The target is a fibulin C-terminal Ig-like domain-containing protein from Clastoptera arizonana.

Target sequence: MRGTYRCNSITCPSDYNRDKLHKNRCKRISMECREGDTECLRKPMSYSFHFITLVSNMTINGGALDLFTMRGPLWKSTTVNFNLELTSAQTPPTVDPATRNAFLLTTTAHNQCSIRLVQTLYGPQDIHLQLTMEFYYNGVYGGTTISKVSIFVSQYDF

Starting minibinder sequence: HLTKKELHKKQRKINLAKSKKFLIDQGKLTEEDLKEAKIKLEFDEYDNLYVTIEYDGITFINIFPPMKN

Structure prediction before any mutation:
């Protein structure tokens, strides 16, 4: 097997600049879309991934622990449907894997939602969630964006 | 016993170090990467500490429960 070299450069598509900190990724020149520009809504906003680490048996004060907030366009003429899926939960045999019911998707403001933990989790386990945003402009479907969230529940307190 | 302010200062220091070590040990980031990363520490209303490290468009969030005084 050949060794992997990490000094790569890529050419970014129109409307994207190469990320200064990550040479093999592109970020959009503008993170905002002009109101009504449904083509812009369909383009990836970023190649961001979210990795969250929790300790086993973490106390959930107030019935929920905030994990991640997703924001869509703030335009009043746009609505966003958020959908949360649990795509996998991998554990050793001695640990019960999380189910979708451990997570609550809460609308917190116009076109904004939070993923919250509502059941105690035990580690070690690797949990993969997918948050989908479907954009509608004046009631017409405009595009879909996906965020991937990886959650690691540590067996031990760090 | 530490005051709340002193306890938070200790928690920030300890848990930031734990977060960096964890990411290095997992092979997610190098020490060089961490020098360029954007780092933010925030307490919520229950004194859970969110250590957010952003590098190269990727976000790592380590959430720590309150430290016992």
């Amino acid at each position: 097997m050949r060794g992997t070299y990490r000094c790569n450069s890529i050419t970014c598509p129109s409307d994207y600049n190469r990320d200064k900190l990550h040479k093999n990724r592109c970020k959009r020149i503008s993170m905002e879309c002009r109101e009504g520009d449904t083509e812009c809504l369909r383009k990836p906003m970023s190649y961001s991934f979210h990795f969250i680490t929790l300790v086993s048996n973490m106390t959930i004060n107030g019935g929920a622990l905030d994990l991640f907030t997703m924001r869509g366009p703030l335009w009043k003429s746009t609505t966003v449907n958020f959908n949360l899926e649990l795509t996998s939960a991998q554990t050793p045999p001695t640990v019960d894997p999380a189910t979708r019911n451990a997570f609550l998707l809460t609308t917190t403001a116009h076109n904004q939602c939070s993923i919250r933990l509502v059941q105690t989790l035990y580690g070690p386990q690797d949990i993969h969630l997918q948050l989908t945003m479907e954009f509608y402009y004046n009631g017409v479907y405009g595009g879909t964006t996906i965020s991937k969230v990886s959650i690691f529940v540590s067996q031990y307190d760090f | 016993h530490l005051t709340k302010k002193e306890l938070h200062k200790k928690q920030r220091k300890i848990n930031l170090a734990k977060s960096k070590k964890f990411l290095i040990d997992q092979g997610k980031l190098t020490e060089e990467d961490l020098k360029e990363a954007k780092i933010k520490l925030e307490f919520d209303e229950y004194d859970n500490l969110y250590v957010t490290i952003e590098y190269d468009g990727i976000t790592f969030i380590n959430i720590f429960p309150p430290m016992k005084n």

All structures and outcomes are computed, so the verdicts describe the predicted quality of the interface and have not been tested by experiment.

In step 1, the binder mutation p.Ile58Lys is predicted to be neutral. Ile58, in the binder's third strand, lies against target Phe51. Lysine keeps that contact, probably through the hydrocarbon part of its side chain, while the pose shifts and binder Thr59 meets target His50. The starting design remains the template, the best design so far, on which the next mutation is made.

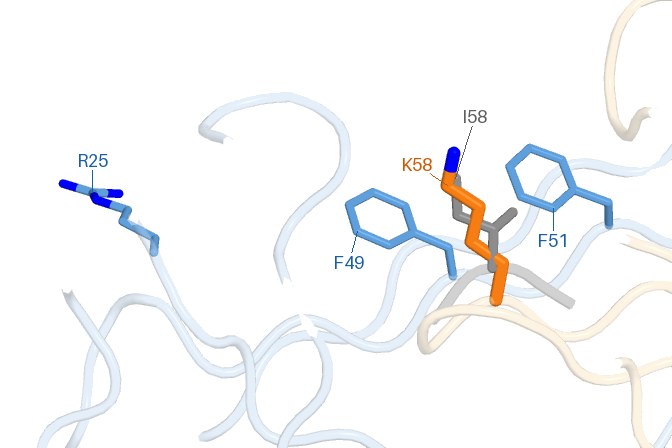
Close-up of p.Ile58Lys with target Arg25, Phe49 and Phe51, showing the old side chain in gray, the new one in orange and target residues in blue. In every panel, a dashed line is a polar contact in that particular model; some don't hold up in repeat predictions, and the text doesn't count them.

Step 2 introduces p.Asp25Gln, which is predicted to be beneficial. Neither aspartate nor glutamine at this position in the binder's first helix makes a stable contact with the target. Removing a negative charge may help, but the contacts do not explain the gain. The mutation enters the template.

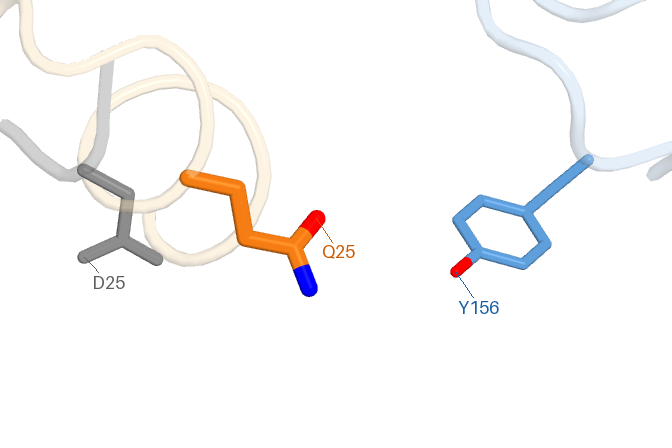
Close-up of p.Asp25Gln with target Tyr156.

For p.Ala17Pro, in step 3, the predicted effect is beneficial. This position, also in the first helix, has no lasting target contact before or after the change. Proline restricts the backbone and often bends a helix, so it may act indirectly on how the helix sits. Pro17 joins Gln25 in the template.

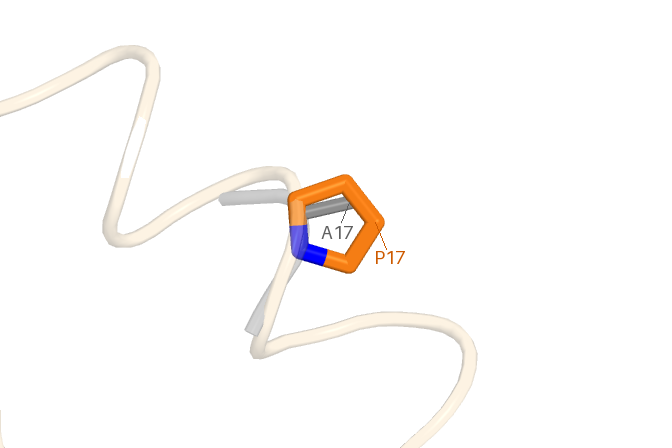
Close-up of p.Ala17Pro, with no target residue near enough to be drawn.

Step 4, p.Pro65Ser, is predicted to be deleterious. Binder Pro65, just past the third strand, rests on target Val55 and Met58, whereas the small, polar serine only grazes target Met58 and Thr59. The pose shifts and the first helix loses a set of anchoring contacts: binder Phe22 leaves target Val55 and Ser154, and binder Gln26 loses its hydrogen bond to target Thr53. New contacts, including a salt bridge from binder Lys18 to target Asp157, apparently do not compensate. The template keeps proline.

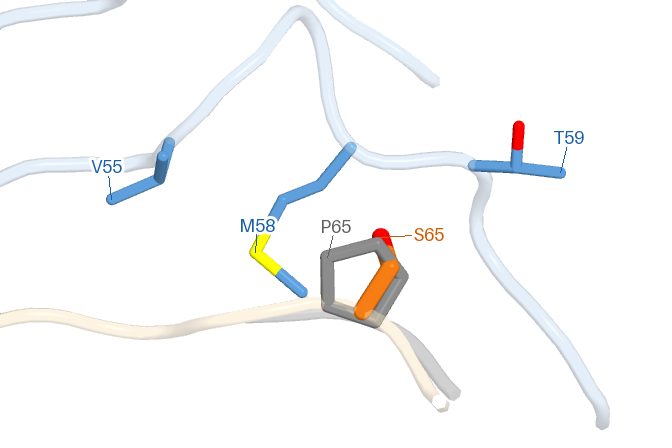
Close-up of p.Pro65Ser with target Val55, Met58 and Thr59.

The mutation in step 5, p.Asp33Asn, is predicted to be deleterious. Asp33, in the binder's second helix, forms a salt bridge with target Arg6. Asparagine is similar in size but uncharged, and makes no persistent contact. The binder moves and loses the same first-helix anchors, suggesting that the charge pair helps hold the pose. Asp33 is retained.

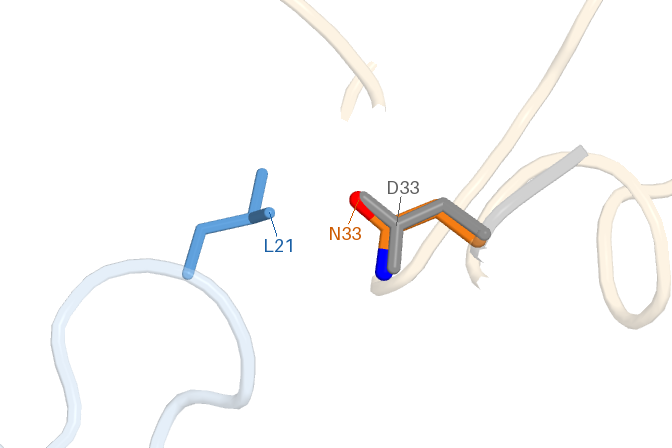
Close-up of p.Asp33Asn with target Leu21, the old binder being superimposed on the new pose.

In step 6, p.Pro65Met is predicted to be strongly deleterious. Methionine reaches target Met58 but gives up Val55. The pose shifts, the first-helix anchors are lost, and binder Asp56 comes near the like-charged target Asp19. Since both a polar and a hydrophobic replacement fare poorly, proline's compact ring or backbone constraint probably matters here. The mutation is discarded.

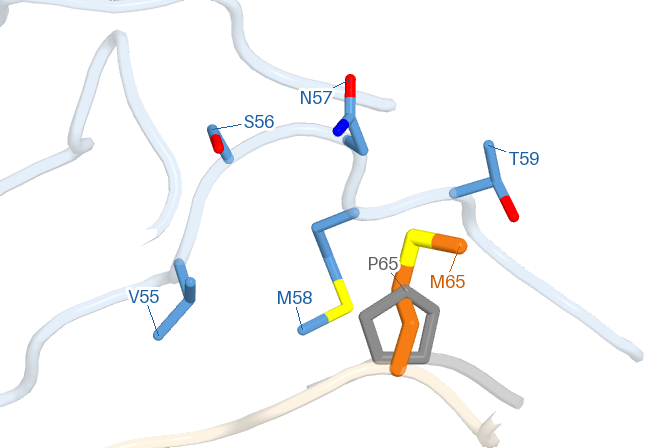
Close-up of p.Pro65Met with target Val55, Ser56, Asn57, Met58 and Thr59.

Step 7 combines p.Tyr46Ser and p.Asp56Trp, and the pair is predicted to be strongly deleterious. In one binder loop, Tyr46 lies against target Asn61 and Gly62, while serine scarcely reaches Asn61. In another, tryptophan trades the salt bridge between Asp56 and target Lys23 for simple packing on that lysine. Other losses include the Gln26 hydrogen bond and the contact of binder Asn48 with target Met58. Either mutation could be responsible, and neither is kept.

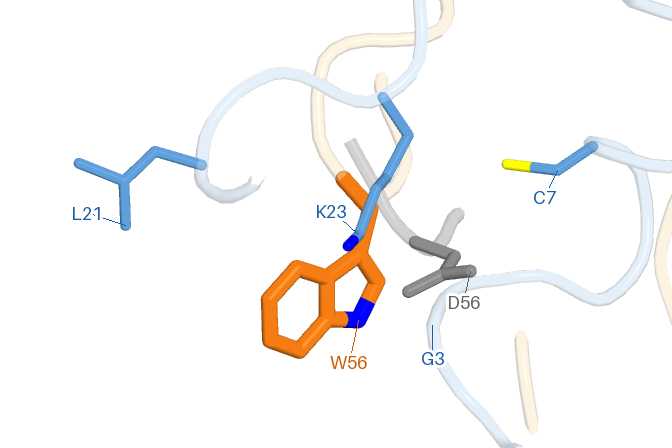
Close-up of p.Asp56Trp with target Gly3, Cys7, Leu21 and Lys23.

Step 8 tests p.Asp56Leu alone, with a deleterious predicted effect. Leucine has roughly the shape of aspartate but cannot pair with a charge, and it only brushes target Lys23. No other contact changes, which points to the salt bridge as the reason aspartate suits this position. Asp56 stays.

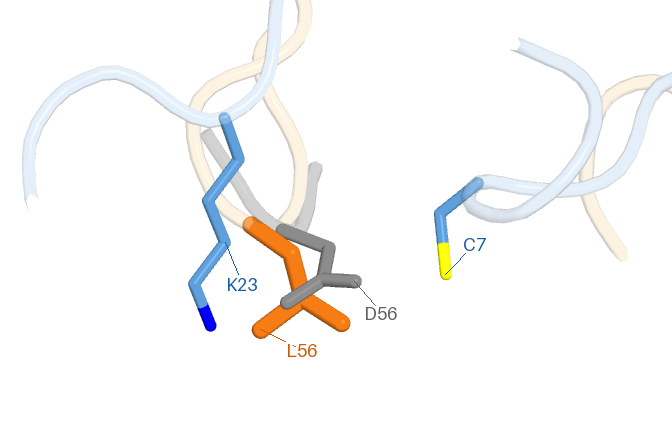
Close-up of p.Asp56Leu with target Cys7 and Lys23.

A strongly deleterious effect is predicted for p.Gln25Leu in step 9. In the current template, binder Gln25 lies against target Phe158, and leucine does too. However, the pose shifts and the Phe22 and Gln26 anchors are lost. A hydrophobic residue beside an aromatic ring looks reasonable, yet this position seems to prefer a neutral polar side chain to either leucine or aspartate. Gln25 is retained.

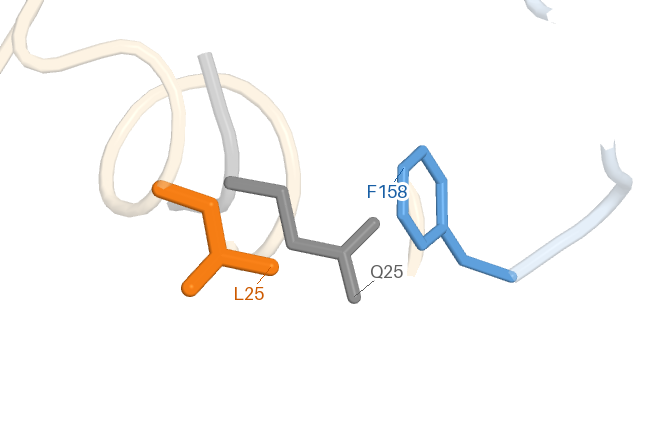
Close-up of p.Gln25Leu with target Phe158.

Step 10, p.Lys28Phe, is predicted to be strongly deleterious. Lys28, in the loop after the binder's first helix, lies along target Phe51. Phenylalanine instead sits against target Tyr5 and makes a backbone hydrogen bond with it, while binder Gln26 loses its bond to target Thr53. The new contacts appear to be a poor exchange for the old ones, and lysine stays.

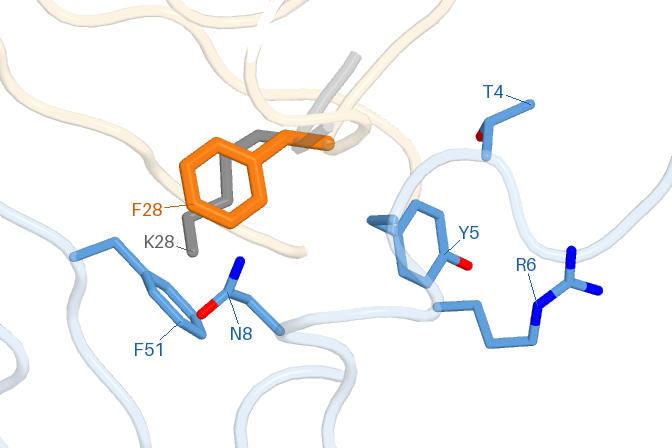
Close-up of p.Lys28Phe with target Thr4, Tyr5, Arg6, Asn8 and Phe51.

At the adjacent loop position, p.Leu29Phe (step 11) is predicted to be deleterious. Leu29 only skims target Arg6 and Cys7, whereas phenylalanine packs against Arg6. Binder Phe22 also picks up target Phe152, but the first-helix anchors are lost. Closer local packing thus seems to come at a cost elsewhere, and the template is unchanged.

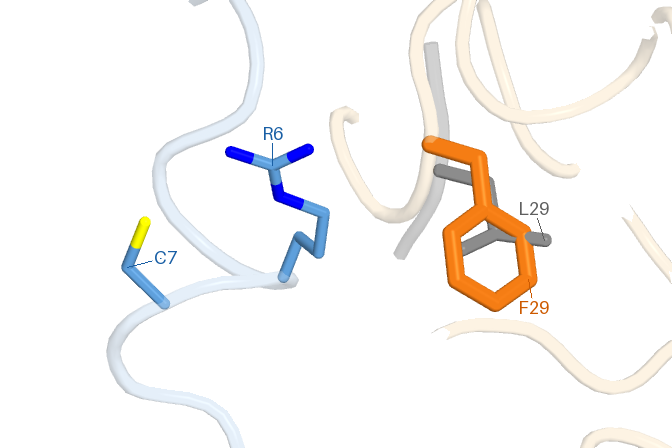
Close-up of p.Leu29Phe with target Arg6 and Cys7.

Step 12 makes p.Tyr46Asn, for which the prediction is deleterious. Asparagine stays against target Asn61 and hydrogen-bonds to its backbone, but loses the contact that tyrosine makes with Gly62. The pose shifts and the first-helix anchors go with it. The broad ring probably covers this target loop better than a short polar side chain can, so Tyr46 is kept.

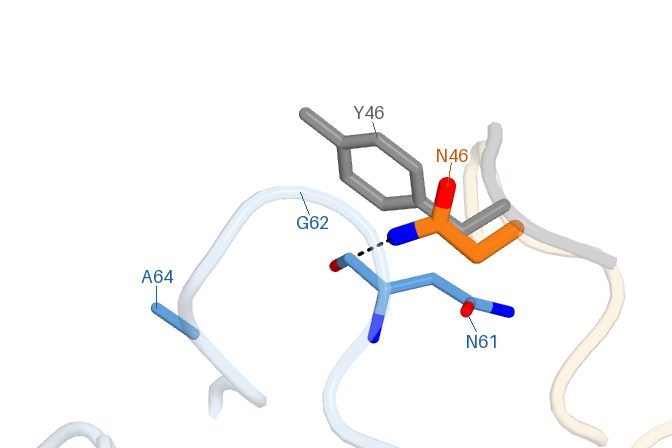
Close-up of p.Tyr46Asn with target Asn61, Gly62 and Ala64.

Together, the third-strand mutations p.Ile58Phe and p.Asn62Gln of step 13 are predicted to be deleterious. Ile58 contacts target Ile10 and Phe51, and phenylalanine extends this to Cys7, Arg18, Lys23 and Asn24. Gln62 lies against target Thr53, which Asn62 only grazes in this template. Binder Asn48, however, loses target Met58. The wider contact brings no benefit, and the cost cannot be assigned to either mutation. Both are dropped.

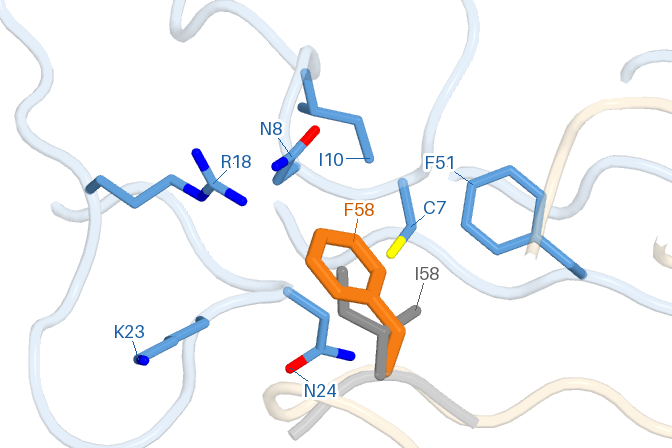
Close-up of p.Ile58Phe with target Cys7, Asn8, Ile10, Arg18, Lys23, Asn24 and Phe51.

In step 14, p.Leu29Arg is predicted to be strongly deleterious. Arginine abandons leucine's light contact with target Arg6 and Cys7 and just reaches target Leu21. The pose shifts, binder Asp56 approaches target Asp19, and the first-helix anchors are lost. Both larger residues tried here do worse than leucine, suggesting that bulk is unwelcome, and repulsion from target Arg6 may add to arginine's cost. Leu29 remains.

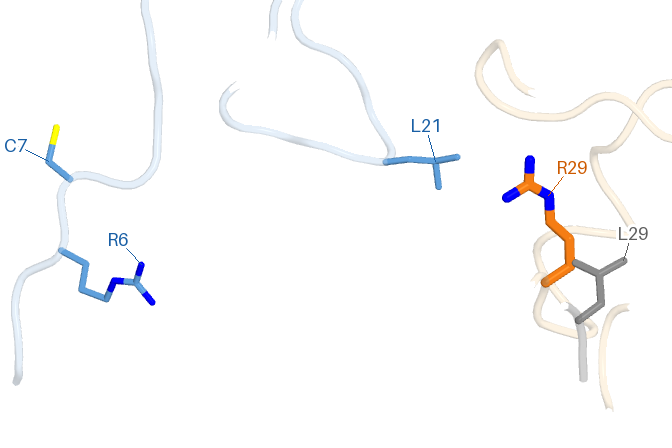
Close-up of p.Leu29Arg with target Arg6, Cys7 and Leu21.

Step 15 pairs p.Gln11Asn with p.Lys18Met, a combination predicted to be beneficial. Both lie in the first helix, where position 11 has no regular target contact as either residue. Lys18 only brushes target Phe158 in the template, whereas methionine packs against it, although binder Ile63 loses target Ile52. A flexible nonpolar side chain on an aromatic ring is a plausible source of the gain, but neither mutation is tested alone. Both enter the template.

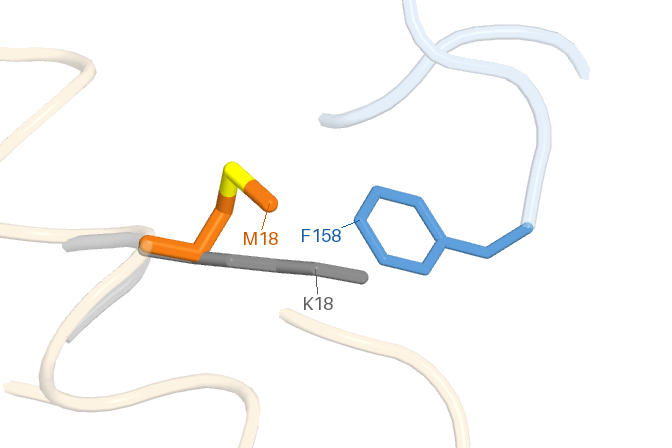
Close-up of p.Lys18Met with target Phe158.

For step 16, p.Phe64Glu, the prediction is strongly deleterious. Phe64, in the binder's third strand, rests on target Val55 and Phe158. Glutamate makes only glancing contact with these residues and with target Met58, the pose shifts, and the first-helix anchors are lost. A carboxylate is probably a poor match for this hydrophobic surface, and phenylalanine is retained.

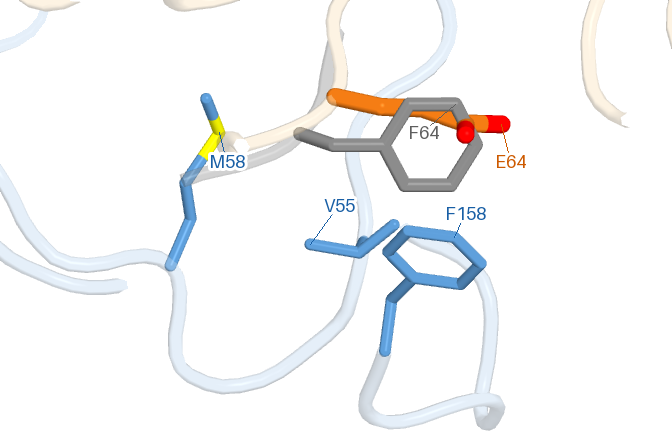
Close-up of p.Phe64Glu with target Val55, Met58 and Phe158.

Step 17 joins p.Lys28Gln and p.Phe64Leu, which together are predicted to be deleterious. Binder Lys28 now touches target Asn8 and Phe51, and glutamine keeps Asn8 but exchanges Phe51 for Cys7. Leu64 holds target Phe158 but no longer reaches Val55. Although binder Ile63 regains target Ile52, each mutation gives up a hydrophobic partner, and either could explain the decline. Neither is carried forward.

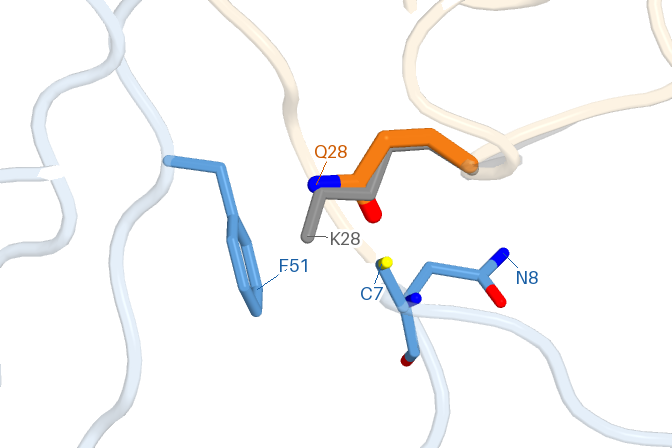
Close-up of p.Lys28Gln with target Cys7, Asn8 and Phe51.

Step 18 applies p.Lys28Phe to the current template, where it is predicted to be deleterious, though less severely than in step 10. This time phenylalanine keeps target Phe51 and touches Arg6, but loses Asn8. Retaining Phe51 may soften the penalty, yet the flexible lysine still appears to fit better and is kept.

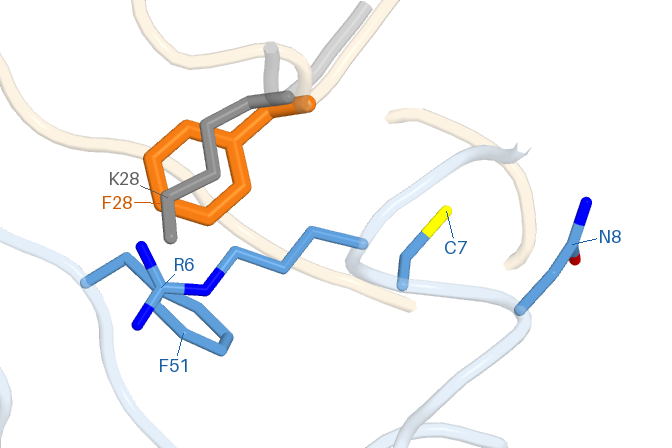
Close-up of p.Lys28Phe with target Arg6, Cys7, Asn8 and Phe51.

The best design overall is the template from step 15, carrying p.Gln11Asn, p.Ala17Pro, p.Lys18Met and p.Asp25Gln. It is predicted to be far better than the starting design, and its interface is modelled with confidence.

Final sequence: HLTKKELHKKNRKINLPMSKKFLIQQGKLTEEDLKEAKIKLEFDEYDNLYVTIEYDGITFINIFPPMKN

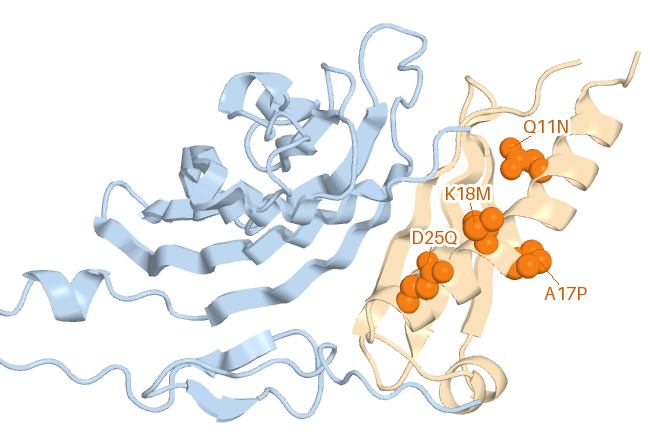
The final complex, with the target in pale blue, the binder in pale orange and side chains that differ from the start as orange spheres.

The predictions favor a binder that pairs a strand with the target's own, with binder Ile61 and Ile63 making backbone hydrogen bonds to the stretch from target Phe51 to Thr53. Nonpolar side chains cover the surface around this pairing. Binder Ile58 and Phe60 lie on target Phe51, Ile63 on Leu54, Met58 and Leu65, the aromatic Phe64 on Val55 and Phe158, and the compact Pro65 on Val55 and Met58. Position 58 also tolerates lysine in the starting design.

In the favored pose, the first helix places Met18 on target Phe158, the Phe22 ring on Thr53, Val55, Ser154 and Tyr156, and the Gln26 amide in a hydrogen bond with Thr53. The helix does best with Pro17 and a neutral, polar Gln25, for reasons the contacts leave unclear. At the edges, the predictions favor a flexible lysine at binder position 28, leucine at 29, tyrosine at 46 over target Asn61 and Gly62, and aspartate at 56 opposite target Lys23. Aspartate is also preferred at 33, where it pairs with target Arg6 in an earlier template.

The predictions disfavor removing these acidic charges, putting a charge at position 64, replacing Pro65, and adding bulk at positions 28 and 29. New contacts alone are a poor guide, since many mutations that add them also dislodge the Phe22 or Gln26 anchors, and every such variant is predicted to be deleterious.